Design review of an antibody Fv against a HicA family toxin

The target was a type II toxin-antitoxin system HicA family toxin from Pseudomonadota: MYNIQKKRKGKQKCLPYGYNTWQGGAVKQSEFRRWLESQGVDVTNGTNHLKLRYHDKRSVMPRHPGDEIKDTLRKAILKQLGLN

The starting Fv had these heavy and light chains: VH: EVQLVESGGGLVQPGGSLRLSCAASGFTLSNYDMNWVRQAPGKGLEWVGEILSSAASYTTHYAESVKGRFTISRDDSKNSLYLQMNSLKTEDTAVYYCAREPVDPKVTGDPNADYLPWGQGTTVTVSS VL: DIVMTQTPLSLSVTPGQPASISCKSSQSLLLANGVNLLNWVLQKPGQSPQRLIYEASKRFSGVPDRFSGSGSGTDFTLKISRVEAEDVGVYYCMQDYSLRTFGQGTKLEIK

Computed backbone of the complex, before any changes:
């Protein structure tokens, strides 16, 4: 389940280190935040969530660094920011 | 007491420039994302843009209607927010408000971090 | 840009009666985690705007519980269970899903 990579012809980006280190595809919020920031996503504090901004796109994620970000939520955040 | 006070409004001709200021008091500006919102006479509210906190390196975003003409900046050491308006048009005539975005008080240690102050506004009139 | 459409644009209410304001967005404001990035803002006569509701249904501190927000996706409602004289003003919905845009406003008056 971890990091099932399909090699594709042409331009393919490697998955970040630590991105899929968790069984079942979950990652720690702190690891996902670091990866998002490395991609140019701005992260600031909100009232209930961290606010995510990438160009004109916006999303939110759980605030606590130790929280698990389930695979479905991770994919949804990426889609909303246009990083999928 | 948490306050935001806008200043720098006035009468300006089309094509002119004007710089608005927003002075913050009673809180540390550096922890907060900030917005400019405007209201044309007799009309509704219109978002102008935002500037994020130092945590996001002060990144800015703008409404399409002002992009390329307006620049938001901040000086956290002076607890101040600015709006530089260039190439002004008659449709930019409005009262301009600055507003603080809320933050979870647990993150800042400020029990009022989720309070949403707006300033009283400053009036910009763009007319021949 | 996401277009926010409010109905009605004007509303006259007898004190003590309920009021309801509808807001419709041109695209969904719902994130996959169940959060709707929709706010309600009130501007009382002669005053600066103030926020009432965030995430479609959560009240900001100090907002009376007679104000409630509901809805999801593209359709949202603000309800005032018993209108009071101090509730007079213009109500705006505001999305924060892609940049930020306001509805046209709904003017609430006492008759």
């Amino acid at each position: 389940m971890y990091n099932i990579q399909k090699k594709r012809k042409g331009k393919q980006k490697c998955l970040p280190y630590g991105y899929n280190t968790w069984q079942g595809g979950a990652v720690k919020q702190s690891e996902f935040r670091r990866w998002l920031e490395s991609q140019g996503v701005d992260v600031t504090n909100g009232t209930n969530h961290l606010k995510l901004r990438y160009h004109d796109k916006r999303s939110v994620m759980p605030r606590h660094p130790g929280d698990e970000i389930k695979d479905t939520l991770r994919k949804a955040i990426l889609k909303q920011l246009g990083l999928n | 007491e948490v306050q935001l006070v806008e200043s720098g409004g006035g009468l300006v001709q089309p094509g002119g420039s004007l710089r608005l200021s927003c002075a913050a008091s009673g809180f540390t500006l550096s922890n907060y994302d900030m917005n400019w919102v405007r209201q044309a006479p007799g009309k509704g509210l219109e978002w102008v843009g935002e500037i994020l906190s130092s945590a996001a390196s002060y990144t800015t975003h703008y409404a399409e209607s002002v992009k390329g003409r307006f620049t938001i900046s901040r000086d956290d050491s002076k607890n101040s927010l600015y709006l530089q308006m260039n190439s002004l048009k008659t449709e930019d005539t409005a009262v301009y408000y600055c507003a603080r975005e809320p933050v979870d008080p647990k993150v800042t240690g400020d029990p009022n971090a989720d309070y949403l102050p707006w300033g009283q506004g400053t009036t910009v009139t763009v007319s021949s | 840009d996401i277009v926010m459409t409010q109905t009605p644009l004007s509303l006259s209410v007898t004190p003590g009666q309920p009021a309801s304001i509808s807001c419709k967005s041109s695209q969904s404001l719902l994130l996959a985690n169940g959060v709707n990035l929709l706010n309600w803002v009130l501007q009382k006569p002669g005053q600066s705007p103030q926020r009432l509701i965030y995430e479609a249904s959560k009240r900001f501190s100090g907002v009376p519980d007679r104000f409630s927000g509901s809805g999801s996706g593209t359709d949202f409602t603000l309800k005032i269970s018993r209108v009071e004289a101090e509730d007079v003003g213009v109500y705006y919905c505001m999305q924060d899903y892609s940049l930020r845009t306001f509805g046209q406003g709904t003017k609430l008056e006492i008759k």

The site ran from a target strand and loop at D42 to H49, across the basic residues K51, R53, R58 and R63, to a largely nonpolar patch formed by V60 and the helical stretch from L73 to Q80. The heavy chain covered D42 to T47 and faced the basic residues with carboxylates, while the light chain reached from R58 to the helix.

Binder residues are marked heavy or light, and unmarked residues belong to the target. Numbering is sequential along each chain and follows no antibody scheme. Every structure was predicted and every binding outcome inferred from those predictions, with nothing measured. Each round edited the best design so far, called the baseline.

When round 1 introduced light L30S and light A32F, the predicted complex was about as tight as before. The phenylalanine reached T72 and L73 as well as A76, the alanine's partner, and the serine only grazed Q80. Wider coverage of the helix brought no net gain, and neither edit was kept.

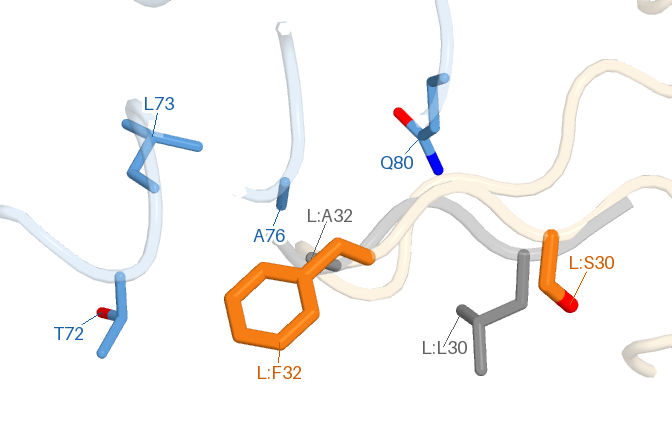
Light A32F and light L30S with T72, L73, A76 and Q80, showing old side chains in gray, new ones in orange and target residues in blue. These views use one predicted model apiece and draw its polar contacts as dashes; the description keeps to bonds found in a majority of the models.

In round 2, light L31A was expected to leave affinity about unchanged. The leucine had rested against S59, V60 and Q80, whereas alanine hardly reached Q80. Neighboring light A32 gained contact with I77 and a backbone hydrogen bond to Q80, which may have offset the loss. The baseline stood.

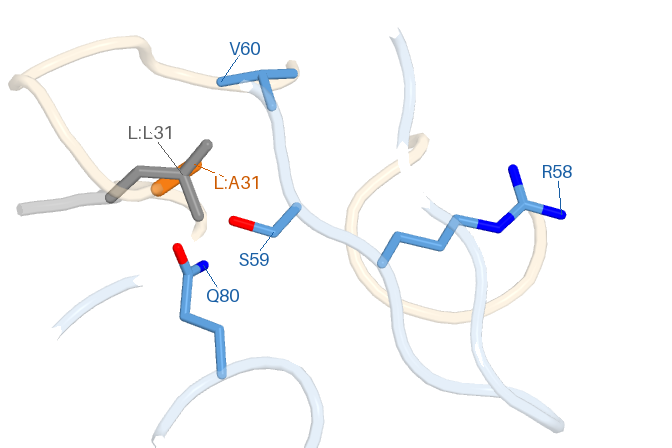
Light L31A with R58, S59, V60 and Q80.

Per the model, round 3's heavy E50W, heavy A56M, heavy V107S and light D96W probably lowered affinity sharply. No reliable pose emerged. Heavy E50 and light D96 had both formed salt bridges with R53 and R58, so replacing them with bulky neutral rings was a plausible cause, though no edit was isolated.

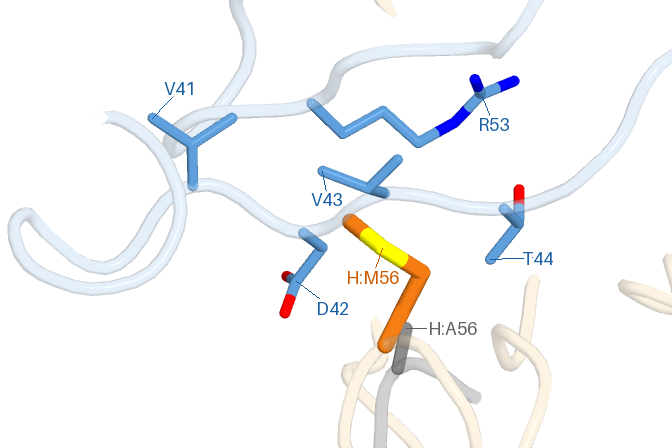
Heavy A56M laid onto the earlier design's pose, with V41, D42, V43, T44 and R53.

For light L30I in round 4, the predicted binding outlook was positive. Leucine had made no lasting contact, but with isoleucine the backbone hydrogen-bonded to Q80. Light A32 also engaged I77 and Q80, and light N33 bonded to H49, although light D96 lost its salt bridge to R53 and some contacts with R58 fell away. The branched side chain may have acted by reshaping light CDR1. This variant became the baseline.

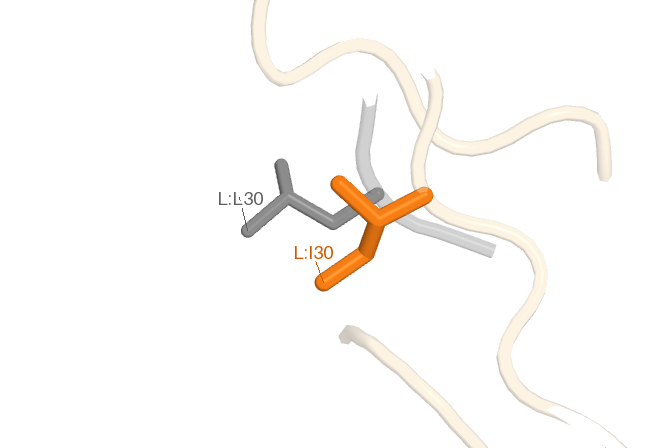
Light L30I, with no target residue close enough to be drawn.

In round 5, the computed affinity of the light D96E and light L99P variant improved over the baseline. Both positions kept their contacts, a backbone hydrogen bond to R58 and packing against D56 respectively. Light Y97 gained contact with K57 and a backbone-to-backbone hydrogen bond with R58, and light V35 replaced light L31 against V60, while the light N33 bond to H49 disappeared. Proline may have steadied light CDR3, but the edits were not tested separately. Both were carried forward.

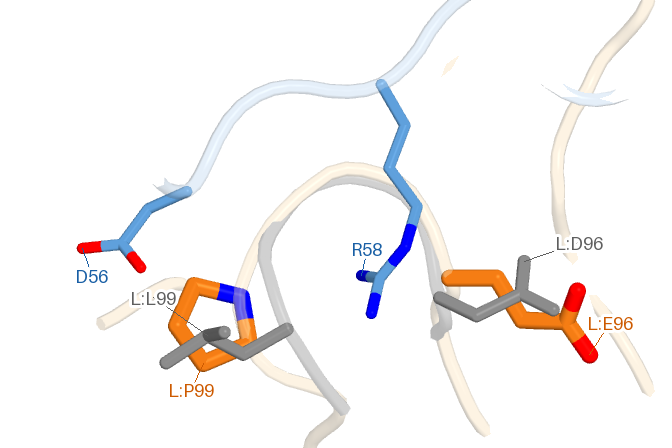
Light L99P and light D96E with D56 and R58.

When round 6 introduced heavy L116A and light I30L, the modelled complex was weaker. Heavy position 116 made no lasting target contact with either residue. Restoring leucine at light 30 removed its backbone bond to Q80, and light Y97 lost its hydrogen bonds to R58 and Q80. Given round 4, the reversal was the likelier cause. Both edits were dropped.

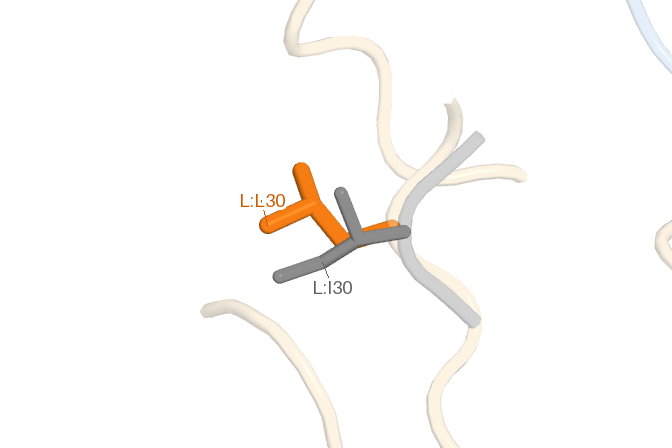
Light I30L, with no target residue near enough to appear.

In round 7, heavy D33E, heavy S53T, light L31A and light Y97A were expected to lower affinity greatly. The glutamate preserved the aspartate's contacts with T44, K51 and R53, while the threonine lost a faint touch on T44. The two alanines gave up most of their positions' hold on K57 to S59 and Q80. That thinning may have mattered, but light L31A alone had been tolerated and no single edit could be blamed.

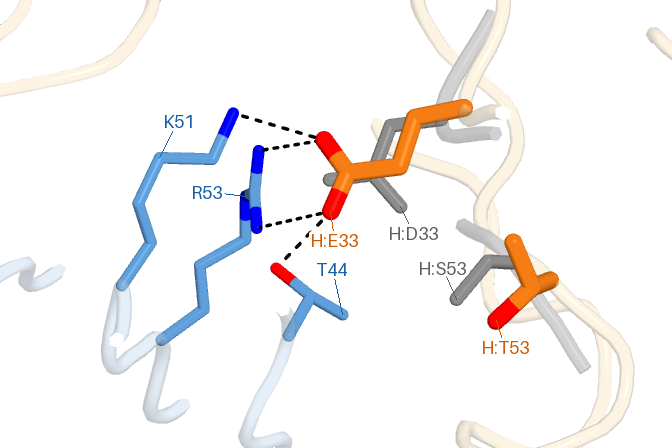
Heavy D33E and heavy S53T with T44, K51 and R53.

Per the model, light N33L in round 8 probably lowered affinity. Asparagine had only skimmed the target, whereas leucine settled against H49, V60, M61, P62 and L73, a good chemical match. However, light A32 lost I77, and light Y97 lost K57 and its backbone bond with R58. The local gain apparently came at the expense of neighboring contacts, and the baseline stood.

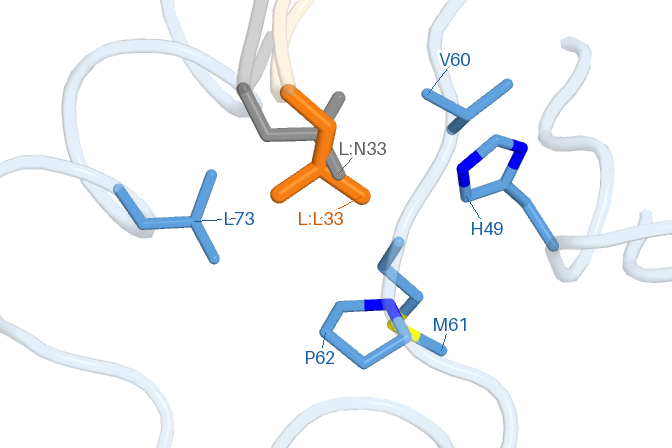
Light N33L with H49, V60, M61, P62 and L73.

For heavy D33Q and light V35N in round 9, the predicted outlook was strongly negative. The binder could not be placed with confidence. Heavy D33 had bonded to T44 and paired with K51 and R53, and light V35 had lain against H49 and V60. Removing the charge from the first or making the second polar could each have hurt.

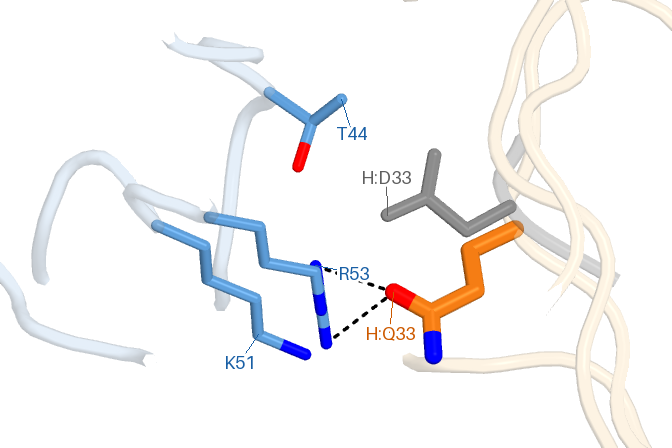
Heavy D33Q with T44, K51 and R53.

In round 10, the computed affinity of the variant with heavy A56K, light L31A, light K58N and light Y97G fell far below the baseline. Its pose was uncertain, so new contacts could not be read. Glycine removed the tyrosine ring that had lain on K57 and R58 and may have loosened the loop. Lysine may also have been too long for the alanine's place beside D42, despite its complementary charge.

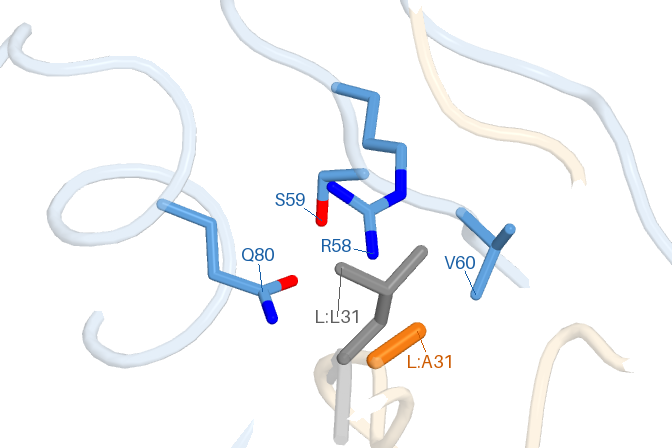
Light L31A with R58, S59, V60 and Q80.

When round 11 introduced light S98R, the predicted complex was much weaker. The serine's backbone had hydrogen-bonded to R58. Arginine instead lay against K57, bringing two positive charges together, and light E96 also lost its bond to R58. Repulsion from this basic stretch was the likely explanation.

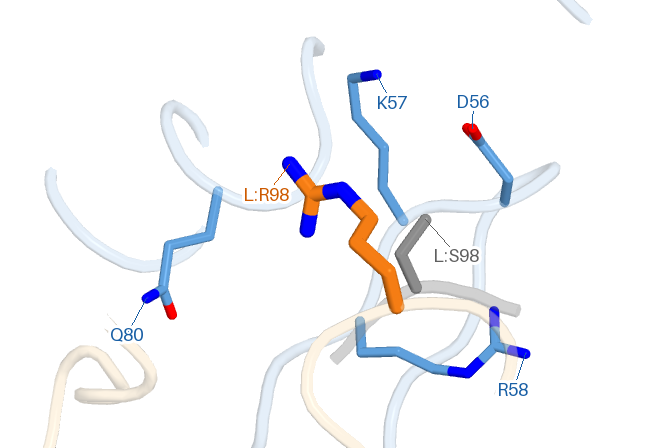
Light S98R with D56, K57, R58 and Q80.

In round 12, heavy A56F, heavy T59K, light L31E and light K58S were expected to reduce affinity severely. No dependable complex was obtained. Heavy A56 and heavy T59 had fitted against D42, the threonine with a hydrogen bond, and larger residues may have crowded it. The glutamate also put a charge where leucine had packed on S59 and Q80. These effects could not be separated.

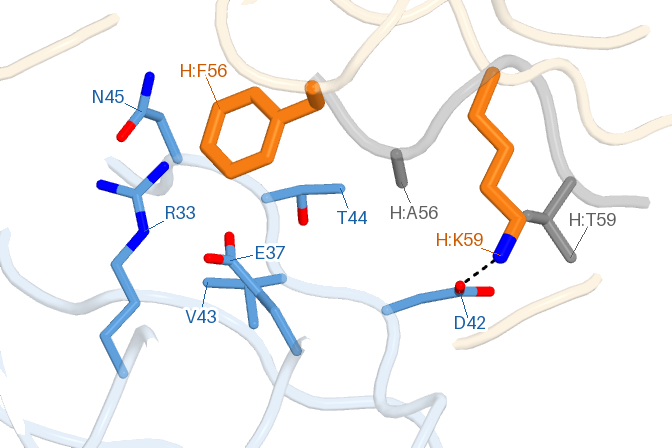
Heavy A56F and heavy T59K with R33, E37, D42, V43, T44 and N45.

Per the model, light Y97M in round 13 probably cost a great deal of affinity. Tyrosine had lain along K57 and R58 and hydrogen-bonded to the backbones of R58 and Q80, while methionine merely brushed the latter two. Light V35 also lost V60, and light P99 lost D56. In this baseline, the tyrosine seemed to help seat both light loops.

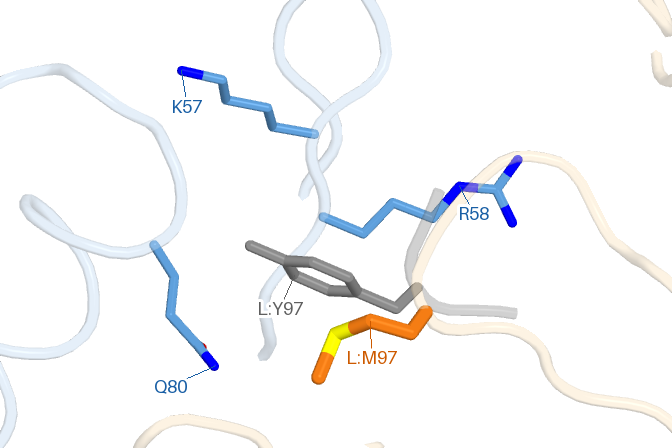
Light Y97M with K57, R58 and Q80.

For light L31E and light Y54I in round 14, the modelled outlook was strongly negative, with no trustworthy pose. As in round 12, a carboxylate may have been poorly suited to the leucine's place near V60. Light Y54, a framework residue, had only grazed T47 and N48, but a structural role for it could not be excluded.

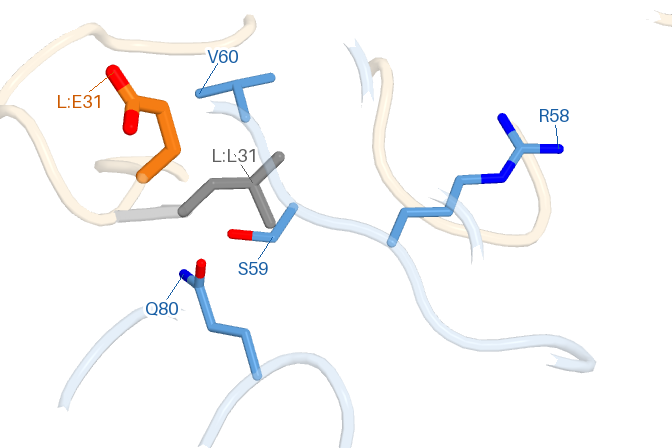
Light L31E with R58, S59, V60 and Q80.

In round 15, the heavy S53V variant's computed affinity declined steeply relative to the baseline. Both residues made only marginal contact with T44, so local contacts did not explain the result. The losses appeared at light Y97 and light S98, suggesting that a branched residue in heavy CDR2 shifted how the Fv sat.

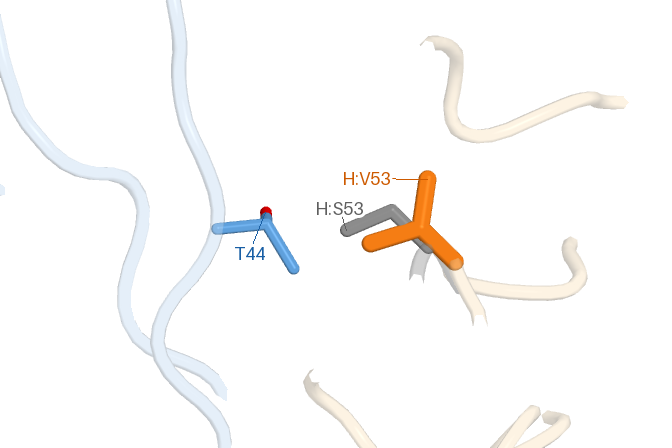
Heavy S53V with T44.

When round 16 introduced heavy L116A, light L31A, light N33L and light Y97M, the predicted complex was tighter. Light L33 again covered H49, V60, M61, P62 and L73, light A31 made only slight contact, and light M97 now packed on Q80. Heavy A116 stayed off the target, heavy D104 gained packing on R63, and light CDR3 gave up backbone bonds to R58.

Light N33L and light Y97M had each been unfavorable alone, so their effects depended on context. One possibility was that a smaller light 31 and a flexible light 97 let the leucine settle without straining its neighbors. All four edits entered the baseline, and the credit belonged to the set.

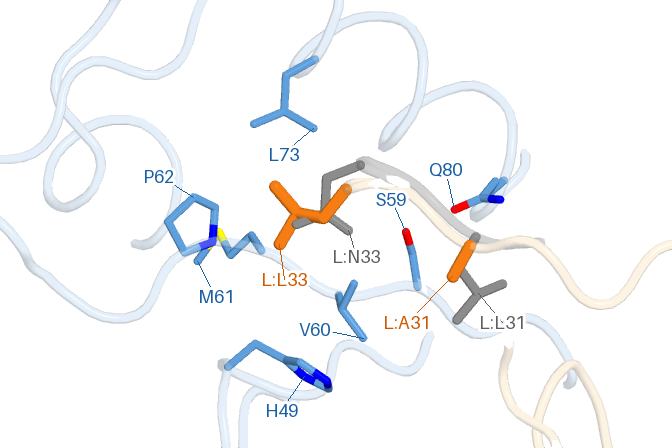
Light N33L and light L31A with H49, S59, V60, M61, P62, L73 and Q80.

In round 17, heavy S53N and light K58N were expected to make little difference to affinity. Both positions stayed at the rim, just touching T44 and N48 respectively. Tolerance of asparagine suggested that valine's problem at heavy 53 had been branching or lost polarity more than size. Neither edit was kept.

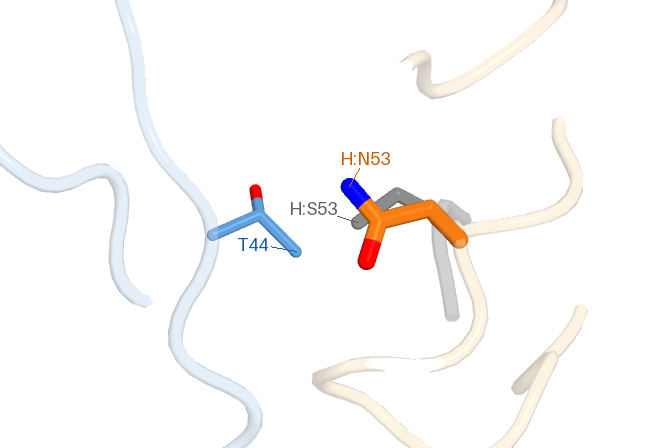
Heavy S53N with T44.

The best design overall came from round 16 and was predicted to bind far better than the start. It carried heavy L116A together with light L30I, L31A, N33L, D96E, Y97M and L99P.

Its sequences were: VH: EVQLVESGGGLVQPGGSLRLSCAASGFTLSNYDMNWVRQAPGKGLEWVGEILSSAASYTTHYAESVKGRFTISRDDSKNSLYLQMNSLKTEDTAVYYCAREPVDPKVTGDPNADYAPWGQGTTVTVSS VL: DIVMTQTPLSLSVTPGQPASISCKSSQSLIAALGVNLLNWVLQKPGQSPQRLIYEASKRFSGVPDRFSGSGSGTDFTLKISRVEAEDVGVYYCMQEMSPRTFGQGTKLEIK

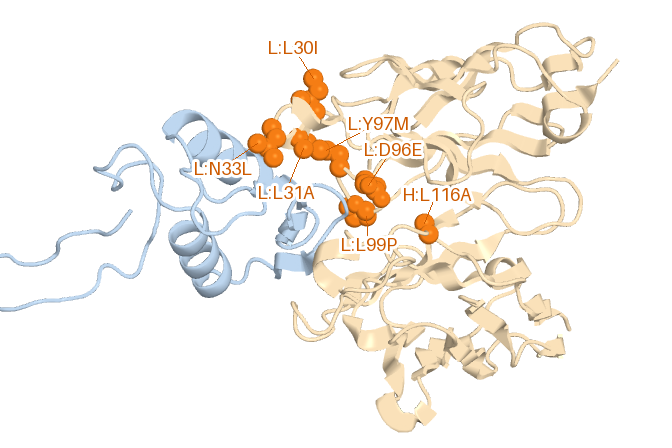
The whole final complex, with the target in pale blue, the binder in pale orange and side chains that differ from the start as orange spheres.

The predictions favored an acidic heavy-chain surface against this basic target. Heavy D33 and heavy E101 paired with K51, heavy E50 with R53 and R58, and heavy D104 with R63. Nonpolar heavy L52, small heavy A56 and hydrogen-bonding heavy T59 fitted the strand around D42. None of these was edited alone, so the case for them rested on persistent contacts and, for some, combined edits.

On the light chain, the predictions favored isoleucine at 30, with backbone bonds from light 30 and 32 to Q80, and glutamate at light 96 together with proline at light 99 beside D56. Leucine at light 33 suited the patch around V60 and L73 when accompanied by alanine at light 31, methionine at light 97 and alanine at heavy 116. Without those partners, asparagine at light 33 and tyrosine at light 97 were preferred.

The clearest things to avoid were a positive charge at light 98, next to K57, and valine at heavy 53. With less certainty, since the edits came in groups, the predictions also disfavored removing the carboxylates that faced K51, R53 and R58, adding bulk beside D42, and placing glutamate at light 31.